The target is the mycobacterial lipoprotein LppH, or possibly one domain of it.

Target sequence: MQSWSSCSNRRFVEVTPGQDDAAWTVADVVNDNGMLSSSQVQEGGDGWTCQRALTARNNVTIDIVTCAYSQPDLVAIGIANQIAAKVAKQ

Starting nanobody, numbered sequentially rather than by an antibody scheme: QVQLAESGGGLVQPGGSLRLSCSASGGDTDNYAFGWYRQAPGKQRELVASIGSALIGFTNYADSVKGRFTISRDNVEKRVYLEMNNLKPEDTAVYYCNARYYGYKYWGQGTQVTVSS

Folding the sequences together gives this model.
């Protein structure tokens, strides 16, 4: 949880073999009752944004990433909540 | 690893229609979002339509093509389509298929669309 928070509002460059370098800007981390979320927007990506949602339930870590060109299409938090609810019933 | 190939471009009169196809191979393409970009001579390449991964499936359009263009995907045949209706001369461009997954992106070679009287 703490290391997540330290990355807010930072630009970083992702180096991946076989791909052009990609620059991202990471938005502020939001903590909503133990559900951490953040998004990162790719520079020059025409709005390409990835949302990550991280939480834990019953010793299960739930870590979901979704990416899209439009913010309303980013559903990582919703997916993480659905999984967390299922894990809680076990 | 994802390989993209466009087809379906051509010469068409104003008001006409075309359907572009993009075949995707070389990996689990269900996880990829797809976009159609276009680039006219002397202009920057622009995103005109996008569709999310197979599970998510949301579509988005540039204002200049809303109501005229429709993006869709066939997850069985691993194809992405752009149906273009009521074409205008300003739609003349090379159209590129693009696939994205997290920090990964891949491009096709492009297909020419020419709208002329």
């Amino acid at each position: 949880m703490q290391s997540w928070s330290s990355c807010s509002n930072r630009r970083f460059v992702e180096v991946t073999p076989g791909q052009d370098d990609a620059a991202w800007t990471v938005a502020d981390v939001v903590n909503d009752n133990g559900m951490l979320s953040s998004s990162q927007v790719q520079e020059g990506g025409d709005g390409w944004t990835c949302q990550r949602a991280l939480t834990a339930r019953n010793n299960v870590t739930i870590d979901i990433v979704t990416c899209a060109y439009s913010q309303p299409d980013l559903v990582a938090i919703g997916i993480a909540n659905q999984i967390a609810a299922k894990v809680a019933k076990q | 690893q994802v390989q993209l190939a466009e087809s379906g471009g051509g010469l068409v009169q104003p008001g006409g229609s075309l359907r572009l196809s993009c075949s995707a191979s070389g990996g689990d393409t269900d996880n990829y979002a797809f976009g159609w970009y276009r680039q006219a001579p002397g202009k920057q390449r622009e995103l005109v339509a996008s569709i999310g991964s197979a599970l998510i499936g949301f579509t988005n359009y540039a204002d200049s093509v809303k109501g005229r263009f429709t993006i869709s995907r066939d997850n069985v045949e691993k194809r992405v389509y752009l149906e273009m209706n009521n074409l205008k001369p300003e739609d003349t461009a090379v159209y590129y298929c693009n696939a994205r997954y997290y920090g990964y992106k891949y491009w096709g070679q492009g297909t020419q669309v020419t709208v002329s009287s």

Every structure and binding outcome described here was computed, not measured.

F58Y+R100S, applied to the starting binder, yielded equivalent predicted affinity. In CDR3, R100 had hydrogen-bonded to target Q42 and Y69. Serine lost Q42 but kept the Y69 bond and contact with W48, while binder K105 gained a bond to Y69. In CDR2, residue 58 shifted from target D73 to S70 and P72. The starting design remained the template, the best design so far and the base for the next variant.

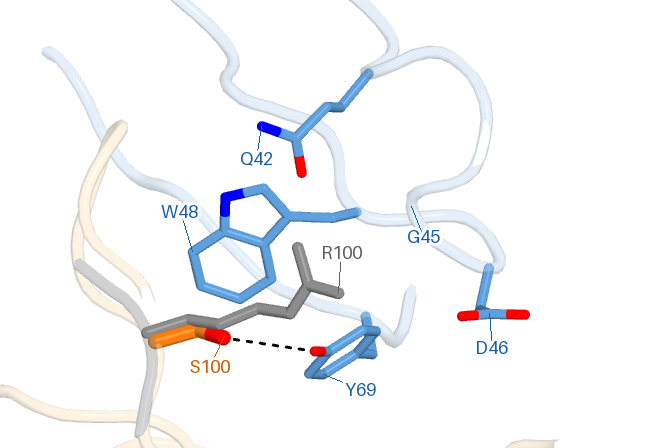
R100S near target Q42, W48 and Y69, with the old side chain gray, the new one orange and target residues blue. Each close-up shows one of several predicted models, with close polar atoms joined by dashes; the discussion ignores those that don't recur across predictions.

Variant A33F+F58R gave a predicted affinity loss. In CDR1, A33 had rested against target W48, and phenylalanine reached further, to C67, A68 and Y69. R58 formed a salt bridge with target D73. These added contacts do not explain the loss, and neither mutation could be blamed separately.

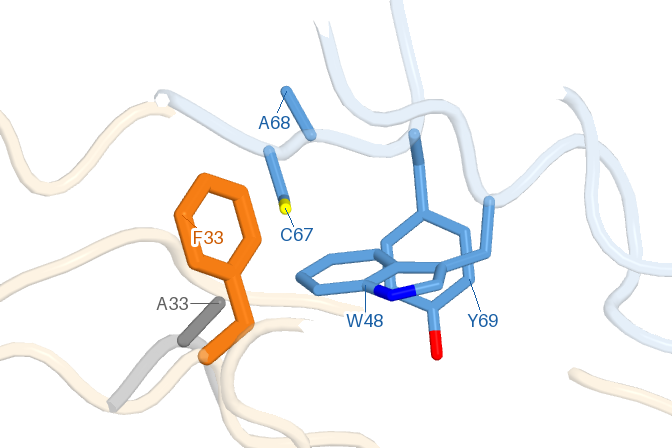
A33F with target W48, C67, A68 and Y69.

When S50N went into CDR2, predicted affinity fell. Asparagine lay against target Y69 as serine had, but Y69 lost its hydrogen bond to framework Y37 and its contact with framework L47. The larger side chain probably disturbed the seating of this tyrosine, a cost that new contacts elsewhere did not repay.

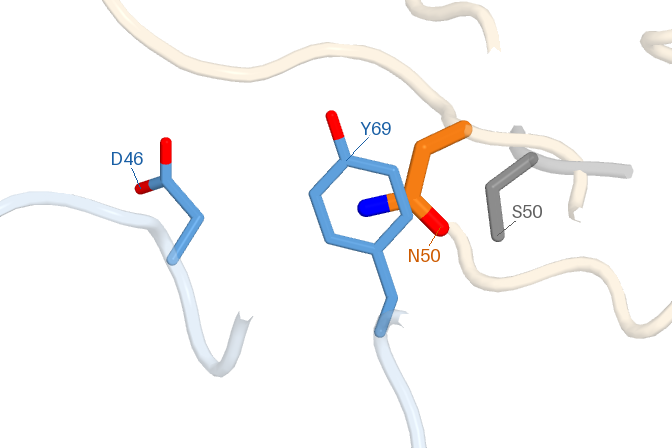
S50N beside target D46 and Y69.

The predicted effect of S50N+F58V on affinity was detrimental. V58 still touched target D73, and N50 still touched Y69, but binder L47 again lost Y69. This matched the behavior of S50N alone, leaving the contribution of valine unclear.

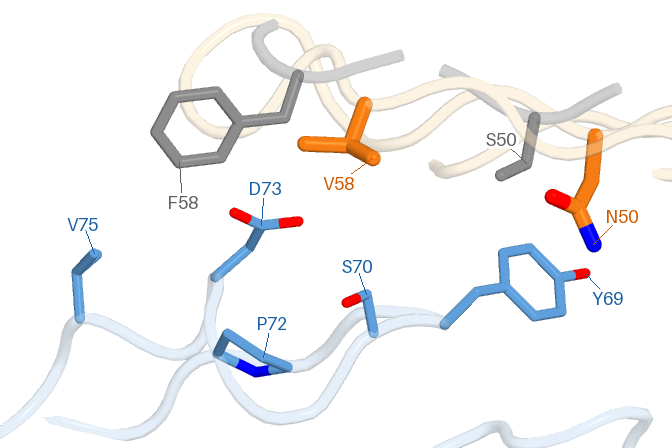
S50N+F58V with target Y69, S70, P72, D73 and V75.

With G103P, the binder was predicted to bind more tightly. This CDR3 glycine had only grazed the target, whereas proline packed against T16. Its neighbor, binder Y102, gave up a backbone hydrogen bond to target W48 but gained a hydrogen bond to E14 and packing against E14 and W24. Proline restricts the backbone and may have held the loop in a better-fitting shape. This variant became the template.

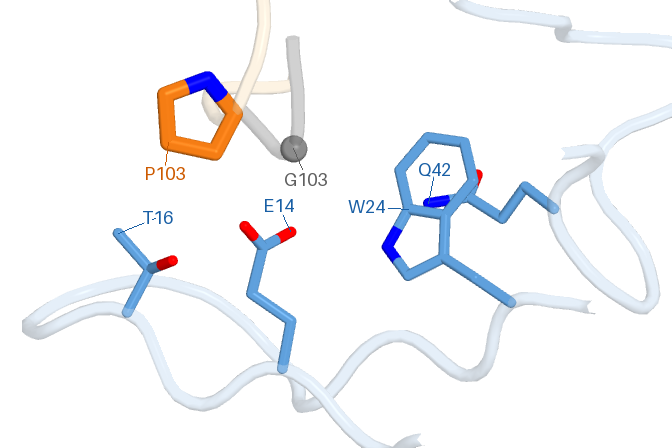
G103P near target E14, T16, W24 and Q42.

K105Q yielded a binder with about the same predicted affinity as the template. This CDR3 residue hydrogen-bonded to target Q19 through its backbone both before and after, which probably made the lysine's charge dispensable. The mutation was not kept.

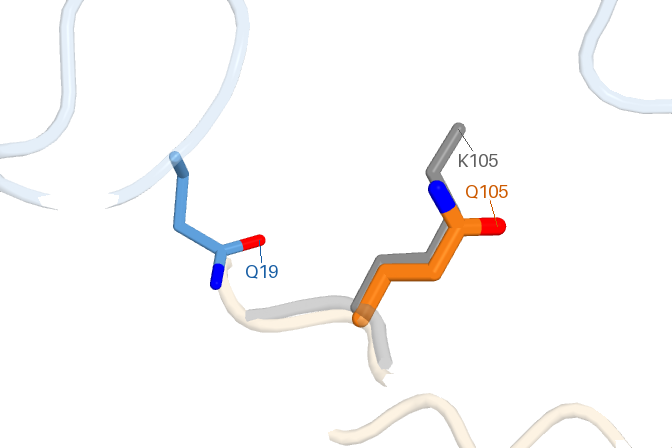
K105Q beside target Q19.

Variant T29I+K105Q came out at predicted parity. Residue 29 in CDR1 made no lasting contact with the target as either threonine or isoleucine, and Q105 again preserved the backbone bond to target Q19. The template was unchanged.

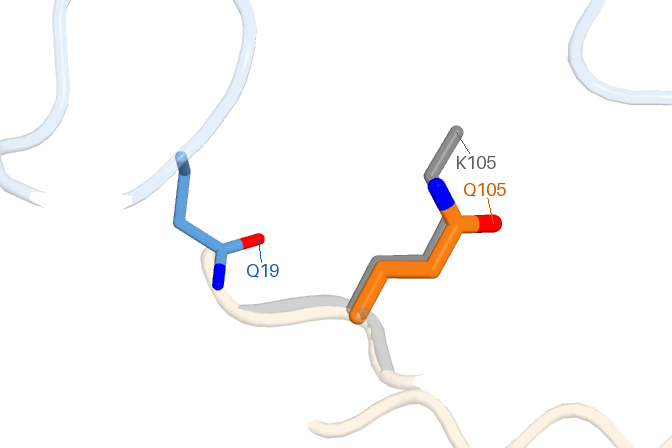
K105Q and target Q19 in the T29I+K105Q variant.

When Y102P was put into CDR3, predicted affinity dropped. The tyrosine had spanned target W24, C50, V65 and C67 while hydrogen-bonding to E14. Proline touched only W48 and C67. It likely lacked the reach to cover this largely hydrophobic patch, and it had no polar group to offer E14.

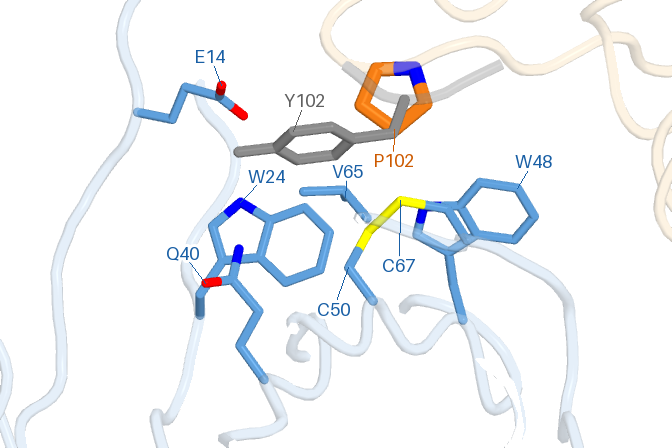
Y102P with target E14, W24, W48, C50, V65 and C67.

The expected effect of F34V+G52A on affinity was beneficial. In CDR1, residue 34 went from brushing target Y69 to no steady contact, while A52 in CDR2 came just within reach of A68. Nearby, binder I56 gained target T66 and F58 gained A68 and S70, although Y102 lost V65. The benefit may have come indirectly, through a repositioned CDR2, but neither mutation was tested alone. Both entered the template.

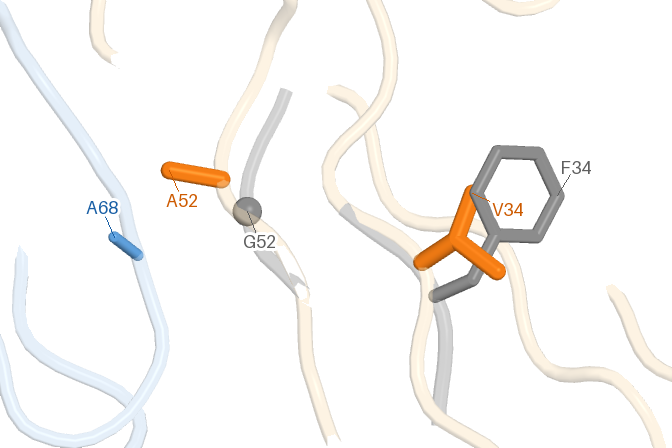
F34V+G52A with target A68.

With F58Y+Y106Q, the binder was predicted to bind less tightly. F58 had lain across target A68, S70, Q71 and P72, and tyrosine retained only Q71 and P72. At the end of CDR3, glutamine lost the faint contact Y106 had made with target Q19. Either change could have been responsible.

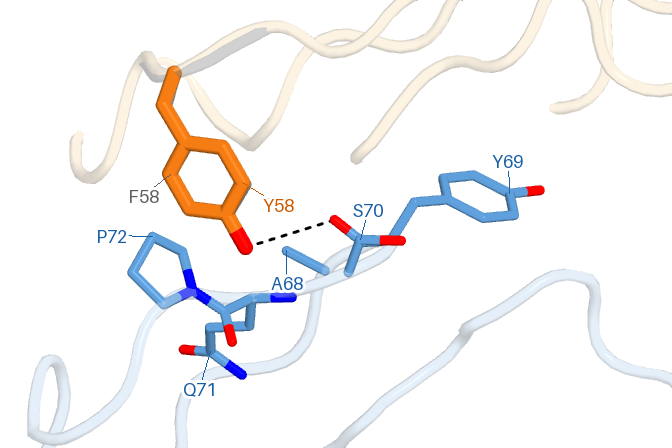
F58Y against target A68, S70, Q71 and P72.

Y104S yielded a looser binder in the prediction. The CDR3 tyrosine had packed against target T16 and Q19, whereas serine only skimmed Q19. Covering this target loop seemed to take a larger side chain.

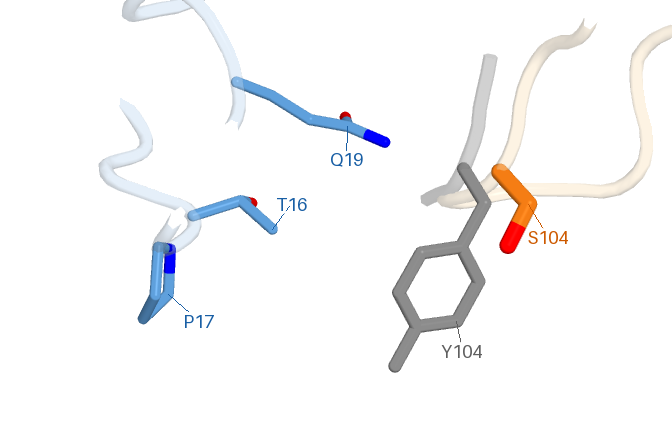
Y104S near target T16, P17 and Q19.

Variant S53N+I56L gave a predicted affinity gain. Both positions lie in CDR2, and residue 53 had no stable target contact before or after. Leucine kept the contact I56 had made with target T66 but lost V75, and binder F58 lost S70. The contacts do not account for the improvement or assign it to one mutation. The pair was carried into the template.

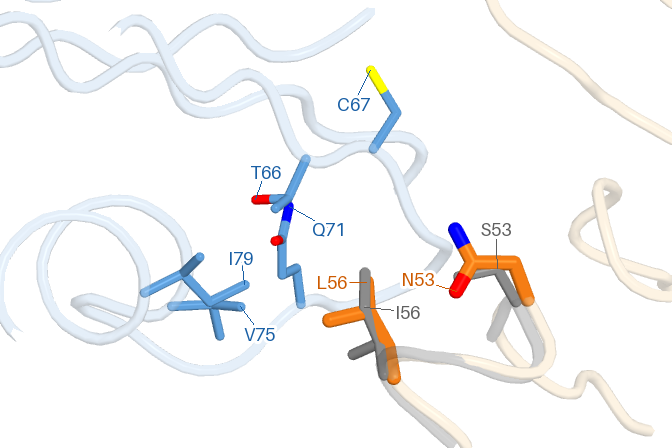
S53N+I56L near target T66, Q71, V75 and I79.

When A33M+P103R went into the binder, predicted affinity fell sharply. M33 extended beyond target W48 to A68 and Y69, and R103 formed a salt bridge with E14 and a hydrogen bond to T16. However, framework Y37 and L47 stopped packing against target D46, and binder F58 moved off A68 to gain D73 and V75. Bulk at 33 may have shifted the binder, removing proline may have loosened CDR3, or both.

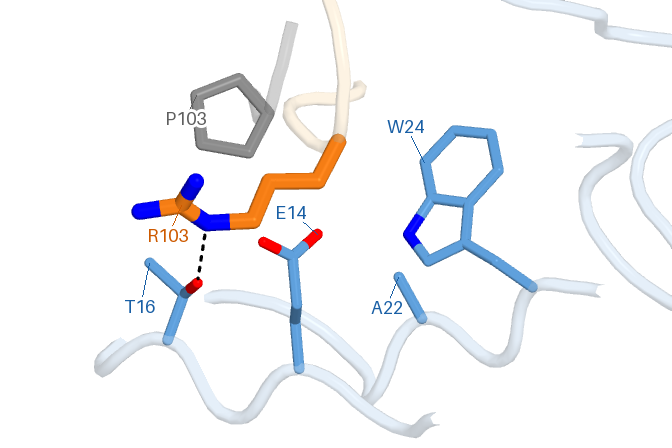
P103R with target E14, T16 and W24.

The predicted effect of F58Y+Y102D was detrimental. Y58 touched the same target residues as phenylalanine. D102 gained a hydrogen bond to target W48 but lost C67 and replaced the bond to E14 with a close approach of two negative charges. Binder R100 also lost its bond to target Y69. Repulsion from E14 was a plausible cause, though the aspartate was not tested alone.

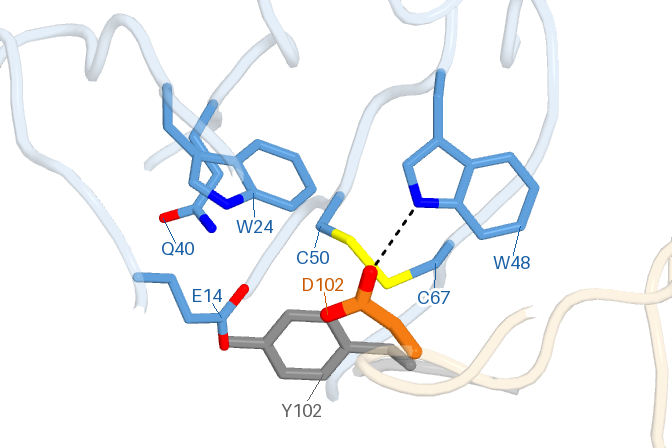
Y102D with target E14, W24, W48, C50 and C67.

With R100L+K105Q, the binder was predicted to bind far less tightly. Leucine packed against target W24, W48 and C67 but could not make arginine's hydrogen bonds to Q42 and Y69. Q105 bonded to target Q42 instead of Q19, binder Y37 lost its bond to D46, and Y102 lost E14. Because K105Q had been neutral on an earlier template, leucine was the likelier cause. Serine had been tolerated at 100 alongside F58Y, suggesting that polarity mattered more than charge.

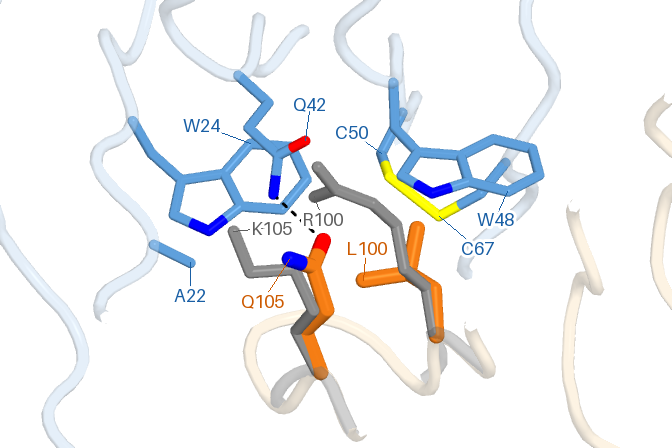
R100L+K105Q with target W24, Q42, W48 and C67, the old binder laid onto the new pose.

G35A+Y104M yielded predicted affinity equivalent to the template's. In CDR1, alanine turned glycine's marginal contact with target Y69 into packing. M104 kept target Q19 but lost T16. Each mutation may have been harmless, or a gain may have offset a loss. Neither was kept.

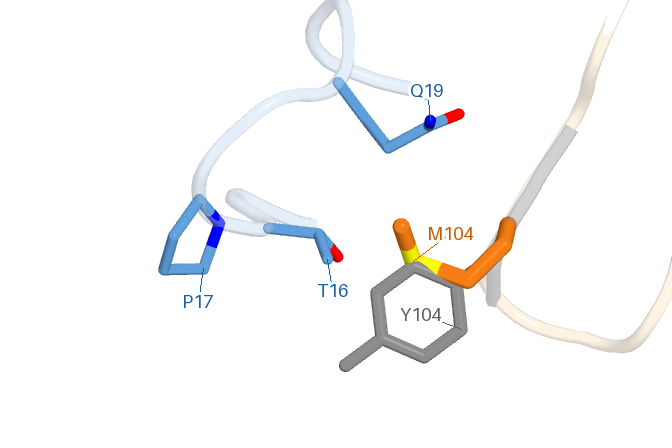
Y104M near target T16, P17 and Q19.

The best design overall carried F34V+G52A+S53N+I56L+G103P. Its predicted binding was far better than that of the starting nanobody, and its interface was modelled with confidence.

Final sequence: QVQLAESGGGLVQPGGSLRLSCSASGGDTDNYAVGWYRQAPGKQRELVASIANALLGFTNYADSVKGRFTISRDNVEKRVYLEMNNLKPEDTAVYYCNARYYPYKYWGQGTQVTVSS

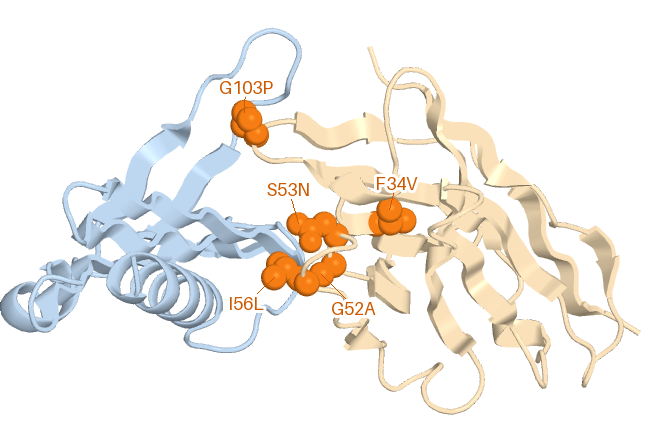
The final complex, with the target pale blue, the binder pale orange and side chains that differ from the start as orange spheres.

The predictions favored a binder that surrounded target Y69. Binder Y37, N98 and R100 hydrogen-bonded to it, N60 bonded to its backbone, and L47 and S50 packed against it, with Y37 and L47 also holding target D46. Most of these positions were never varied, so their value was inferred from contacts. Position 50 did better with a small serine, and position 100 appeared to need a hydrogen-bonding side chain. Small A33 sufficed against target W48, and both variants that enlarged it fared worse, though each carried another mutation.

In CDR3, the predictions favored tyrosine at 102 to cover target W24, C50 and C67 and bond to E14, proline at 103 against T16, and a large side chain at 104 against Q19. Position 105 worked through its backbone and accepted glutamine. In CDR2, hydrophobic L56 met target T66, and F58 lay across A68, Q71 and P72, with no variant that replaced F58 improving on its template. V34, A52 and N53 were supported only as members of their pairs.

The predictions argued against asparagine at 50, proline at 102 and serine at 104, and less directly against leucine at 100 and a negative charge near target E14. Added salt bridges to target D73 or E14 did not rescue the variants that made them, so a new contact was a poor guide unless the existing fit held.